The binder covers a patch on a bacterial helix-hairpin-helix domain-containing protein where two glycine-rich loops each lead into a helix. Backbone lies exposed along these loops, with lysines and an arginine around them.

Target sequence: MLIVSLSGMGFAADGQVDLNAGTAKELQQLPGVGKGLAKRIVDYRTANGPFKTVEDLIKVKGIGKKTFAKIQDRLTVGSSPQAASSE

The starting design is a 74-residue minibinder: SNEERERALELFREVAKEVVREYRRNGEELDLDDVRDEVLNRVDKIDPEAFDAVAGKDEDGLDKLEKIIKRLIA

Modelled complex:
């Protein structure tokens, strides 16, 4: 099967951090997210399951409206799964 | 430890005072959640170990921080 259209997306979250796949180090690249908040994000998704939307990040105490507003354009959720979708 | 957490809470208290002062100066609403999140953000940058002592292990530290903030915004 040709998967040309899927591989053509090339989105490795260019300039974006995937809330579900991002490591603590990658999350720290976000303005206003340091080592402690990055750990809280990872712990949250480990305990509660993957984020469904970028807005779900606000559920993590320490990520307030001001921080979310600064970083929301740099966030994505599941940007890679667009590839291989069979249906 | 409790001693490490109490020292860390002193830093959190000072940062919270600064945040509340800035909110009042700018005419911003003093909302507990907003102030808490800004304080956590700033301490995360200043001293990640202090952050961990209060906000990285259990909810007791966060409860104490919220009480401090409630007194400041009252």

All structures and outcomes here are computed predictions, and none has been measured in an assay. Each mutant is built on and compared with the baseline, the best design up to that point. Replacements are always in the binder.

What happens with D44E and A55I? The mutant comes out far behind in the prediction, with no reliable binding pose. Binder Asp44, in helix 2, hydrogen-bonds to the target backbone from Gly34 through Leu37, where a helix begins, and binder Ala55 bonds through its backbone to target Arg40. A short carboxylate suits a helix's free amide groups, so glutamate may overreach, though isoleucine's bulk could also be responsible.

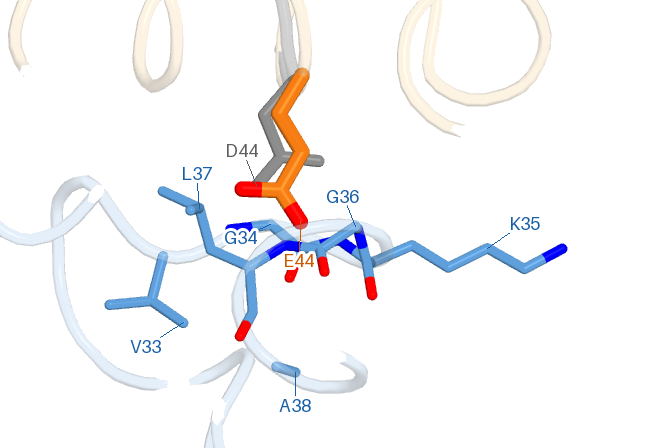
D44E overlaid on the baseline pose near target Gly34 to Leu37, with the old side chain gray, the new one orange and target residues blue. Throughout, dashed lines are the polar contacts of just the one model drawn; the text counts only contacts that most of the models share.

How do D44N and F51S fare? They are expected to reduce affinity sharply, and no dependable complex forms. Asparagine keeps binder Asp44's size but lacks its charge. Serine removes the ring of binder Phe51, in helix 3, which rests on target Gly36, Leu37 and Arg40. Either loss could matter.

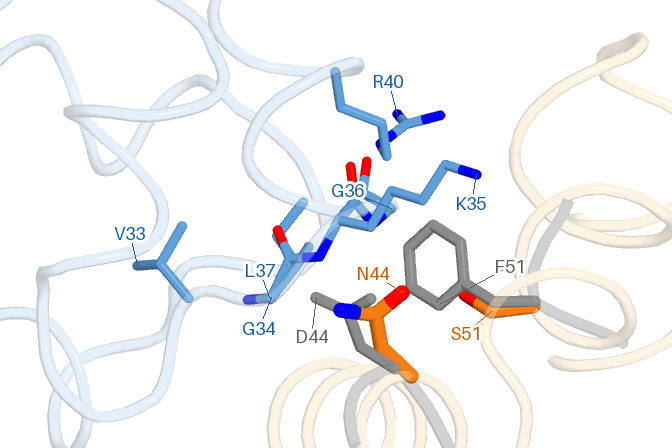
D44N and F51S overlaid on the baseline pose near target Gly34 to Leu37 and Arg40.

What about R36K with E66R? This mutant is far inferior by the score, and its placement is uncertain. Binder Arg36 lies against target Lys61 despite their like charges, and binder Glu66 grazes the same lysine. Replacing that acid with arginine may add repulsion.

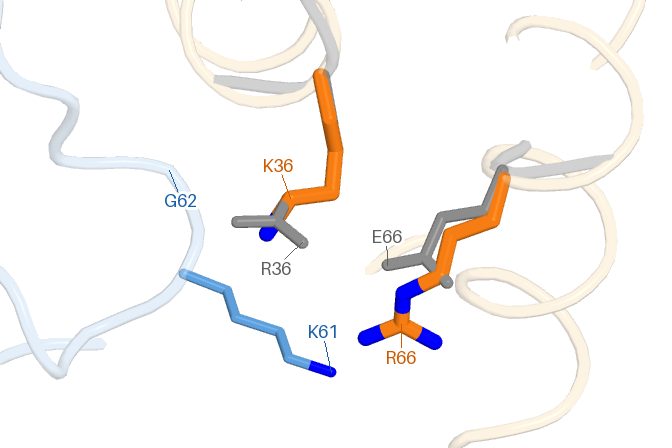
R36K and E66R overlaid on the baseline pose near target Lys61 and Gly62.

Where do D34F and R36Y lead? The pair underperforms badly in silico, without a settled pose. Tyrosine removes binder Arg36's positive charge beside target Lys61, but phenylalanine cannot keep binder Asp34's salt bridge to target Lys65. Any relief from repulsion is apparently outweighed.

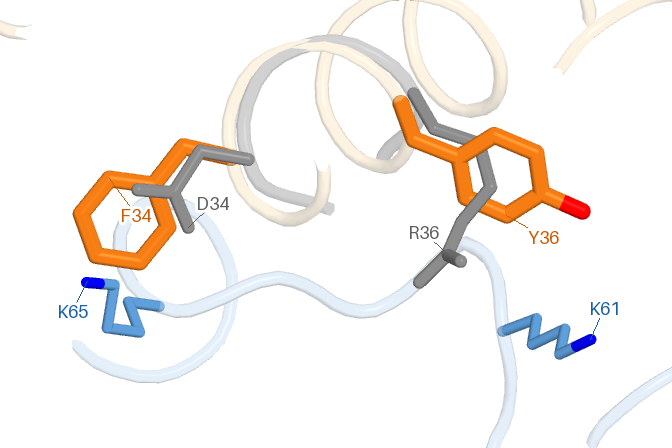
D34F and R36Y overlaid on the baseline pose near target Lys61 and Lys65.

What follows from E28D, D37N, N41L and D44E? They are expected to hurt greatly, leaving the docking unresolved. In the baseline, binder Glu28 pairs with target Lys66, while binder Asp37, Asn41 and Asp44 hydrogen-bond to the backbone at target Gly62, Gly32 and Gly34 to Leu37, respectively. With all these polar contacts altered, no single cause stands out.

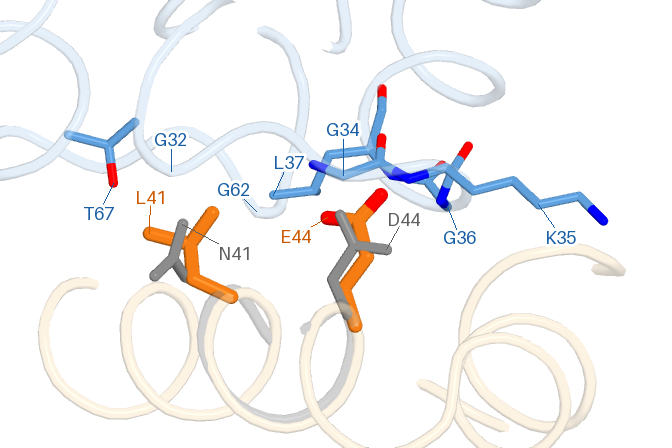
D44E and N41L overlaid on the baseline pose near target Gly32, Gly34 to Leu37 and Gly62.

How does D37E combine with L40G? The result falls far behind in the prediction, with no convincing pose. Binder Asp37 fits against target Gly62, Ile63 and Gly64, and binder Leu40 covers Gly62. A longer acid may fit this loop poorly, while glycine gives up the packing and may loosen helix 2.

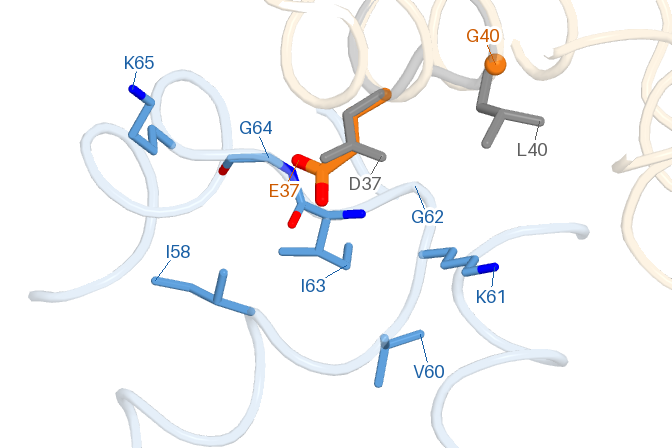
D37E and L40G overlaid on the baseline pose near target Lys61 to Gly64.

What do Y23R and L40V do? Predicted affinity drops steeply, and the binder finds no clear placement. Binder Tyr23, in helix 1, only brushes target Lys66, which arginine might repel. Valine stays hydrophobic but may be too short to cover target Gly62 as binder Leu40 does.

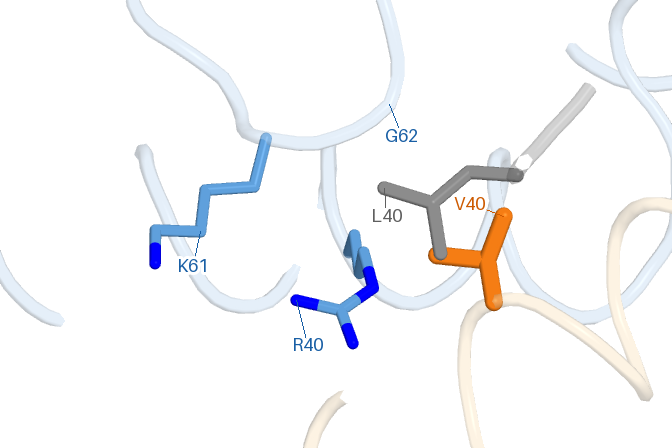
L40V with target Arg40, Lys61 and Gly62.

What comes of N41T and P48G? The mutant outperforms the baseline in silico and takes its place. Binder Thr41 still packs against target Gly32, but hydrogen-bonds to the backbone of Gly62, whereas asparagine bonded to Gly32. Binder Gly48 loses proline's contact with target Lys35. Threonine's link between the two loops is a plausible source of the gain, though its effect is not isolated.

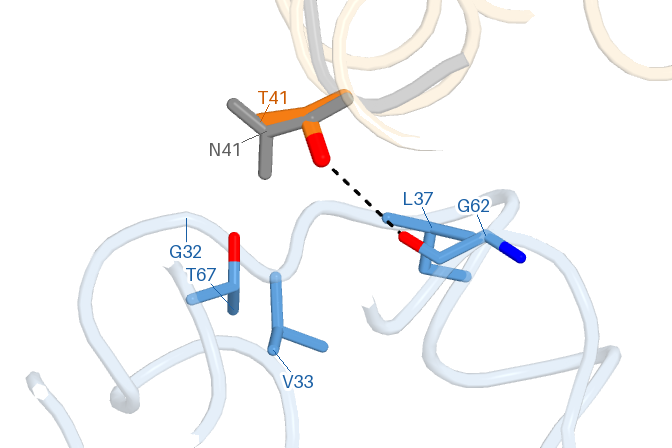
N41T with target Gly32, Val33, Leu37, Gly62 and Thr67.

How do D44L and A55W compare with this baseline? They are far inferior by the score and yield no trustworthy complex. Leucine's side chain cannot make binder Asp44's hydrogen bonds to target Gly34 through Leu37. Tryptophan may also crowd the close approach of binder Ala55 to target Arg40.

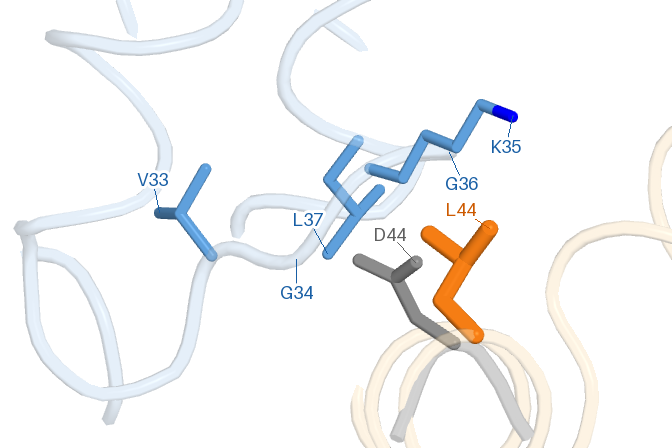
D44L overlaid on the baseline pose near target Val33 to Leu37.

What results from E28D, D34L, D44I and E66N? A large loss of affinity is expected, and the pose is undetermined. Binder Glu28, Asp34 and Glu66 form baseline salt bridges with target Lys66, Lys65 and Lys61, respectively. The first acid is shortened and the others are removed, along with binder Asp44's carboxylate, probably leaving the binder poorly matched to this positive surface.

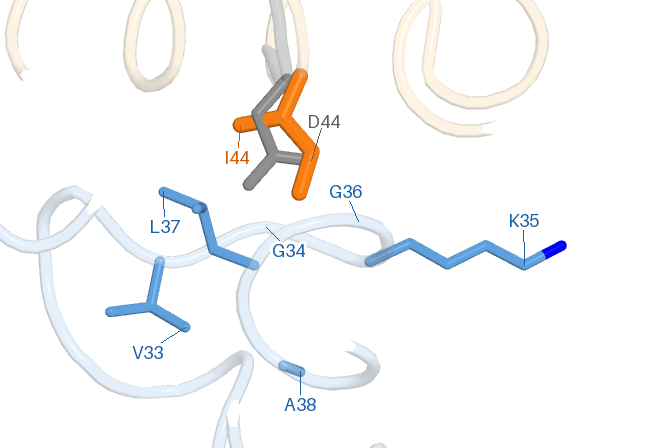
D44I overlaid on the baseline pose near target Val33 to Ala38.

And E28D, R36Y, G56Q and E66D? These underperform heavily in silico, with no firm docking. The shorter acids may miss target Lys66 and Lys61, and binder Arg36 no longer lies against Lys61. Binder Gly56 bonds through its backbone to target Lys39, from a loop whose shape glutamine may strain.

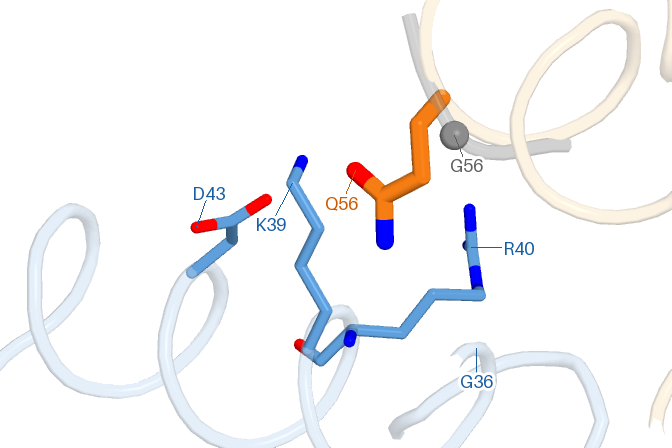
G56Q overlaid on the baseline pose near target Gly36, Lys39, Arg40 and Asp43.

What is the effect of T41N with F51Q? The pair is expected to hurt severely, and no pose is well supported. Binder Asn41 was compatible with docking in the starting design, so suspicion falls mainly on losing binder Phe51's ring against target Gly36, Leu37 and Arg40.

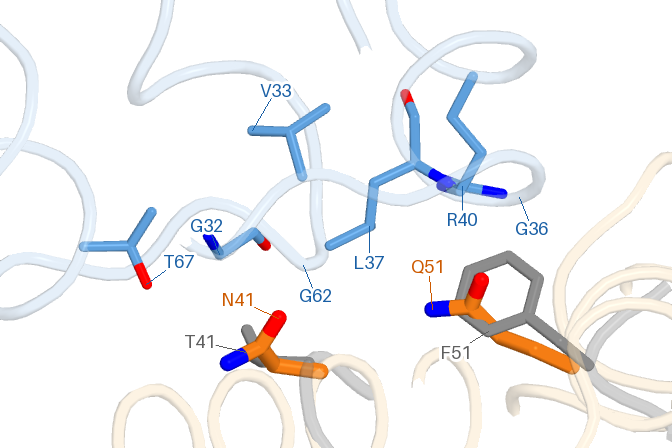
T41N and F51Q overlaid on the baseline pose near target Gly32, Gly36, Leu37, Arg40 and Gly62.

How do D33E, K45Q, G48P and D52L turn out? They come out ahead in the prediction and are all carried forward. Binder Pro48 regains target Lys35, and binder Leu52 packs there too, whereas aspartate only skimmed target Lys39. Binder Gln45 lightly touches target Gly32 to Gly34, and binder Glu33 makes no lasting contact.

The salt bridges also shift: binder Glu49 and Glu59 engage target Lys35 and Lys61, while those from binder Asp34 and Glu66 disappear. Covering a lysine's hydrocarbon stem while pairing its charge may explain the gain, but no replacement can be credited alone.

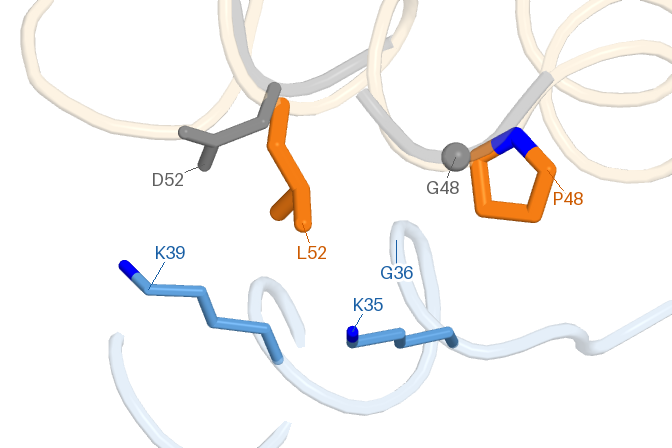
D52L and G48P with target Lys35, Gly36 and Lys39.

What about D34E and A74Q? This mutant is superior by the score and becomes the baseline. Neither binder position, one in helix 2 and one at the chain's end, touches the target consistently before or after, so the contacts do not explain the improvement.

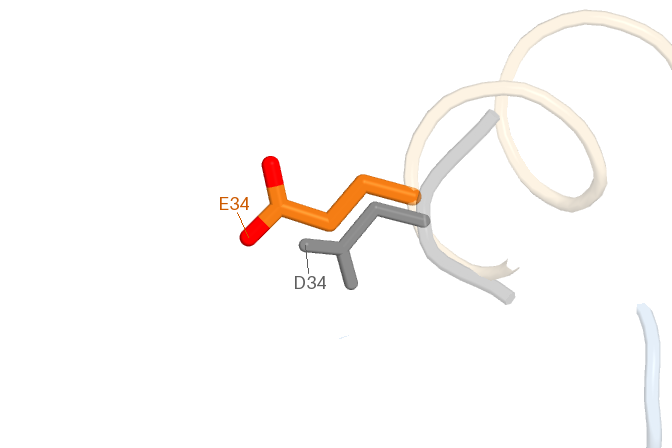
D34E, with no target residue close enough to be drawn.

What do F51S and L62I bring? They are expected to reduce affinity greatly. Binder Ser51 just grazes target Gly36, where phenylalanine covered Gly36, Leu37 and Arg40. Binder Ile62, in helix 4, trades leucine's packing on target Lys61 for faint contact with it and Arg40. New contacts from binder Thr41 to target Thr67 and binder Gln45 to target Gly32 apparently cannot offset the lost packing.

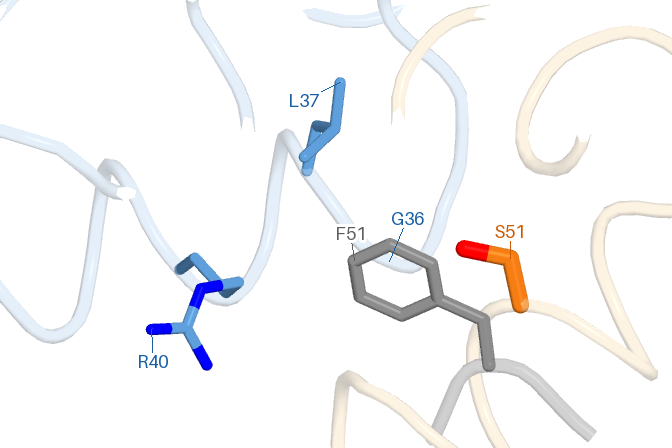
F51S with target Gly36, Leu37 and Arg40.

How do R36F and T41H perform? The mutant ends up far behind in the prediction. Binder Phe36 still packs on target Lys61, now without like charges meeting. Binder His41 packs on target Gly32 and bonds to its backbone, giving up threonine's bond to Gly62. That lost link may matter, although every mutant replacing binder Arg36 also fares poorly.

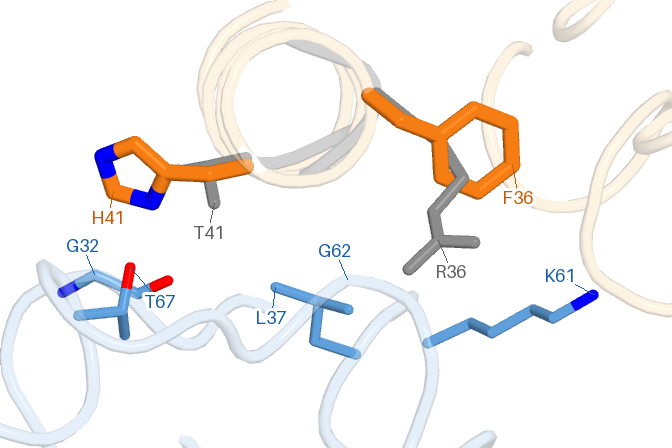
T41H and R36F with target Gly32, Leu37, Lys61, Gly62 and Thr67.

The best design overall is the D34E and A74Q mutant, which also carries D33E, N41T, K45Q and D52L, with Pro48 restored. It far outperforms the start in silico, and its interface is confidently predicted.

Final sequence: SNEERERALELFREVAKEVVREYRRNGEELDLEEVRDEVLTRVDQIDPEAFLAVAGKDEDGLDKLEKIIKRLIQ

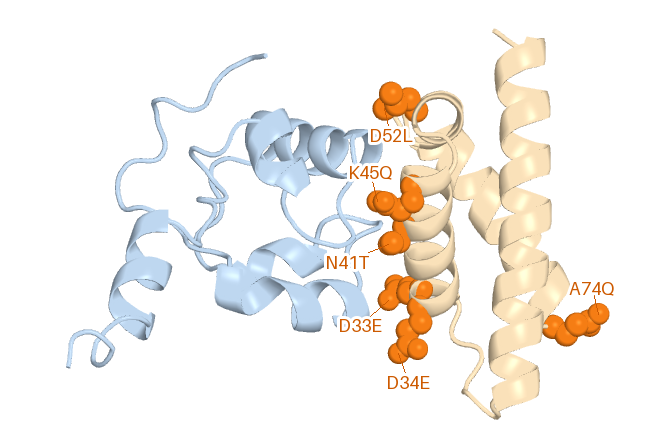
The final complex, with the target pale blue, the binder pale orange and side chains that differ from the start as orange spheres.

The predictions favor a binder whose helix 2 meets the target's exposed backbone with short polar side chains: Asp44 at target Gly34 to Leu37, Asp37 at Gly62, and Thr41 between Gly32 and Gly62. Hydrophobic packing surrounds these, with binder Phe51 over target Gly36, Leu37 and Arg40, and binder Leu40, Pro48, Leu52 and Leu62 on target Gly62, Lys35, Lys39 and Lys61, respectively.

At the edges, binder Glu28 and Tyr23 engage target Lys66, binder Glu59 pairs with target Lys61, and the backbones of the small binder residues Ala55 and Gly56 bond to target Arg40 and Lys39.

The predictions argue against lengthening or neutralizing the binder's Asp37 and Asp44, shrinking its Leu40 or Phe51, enlarging its Ala55 or Gly56, or replacing its Arg36 merely because the charge looks unfavorable. Since every mutant combines replacements, each preference remains an inference, best supported at binder Asp44 and Phe51.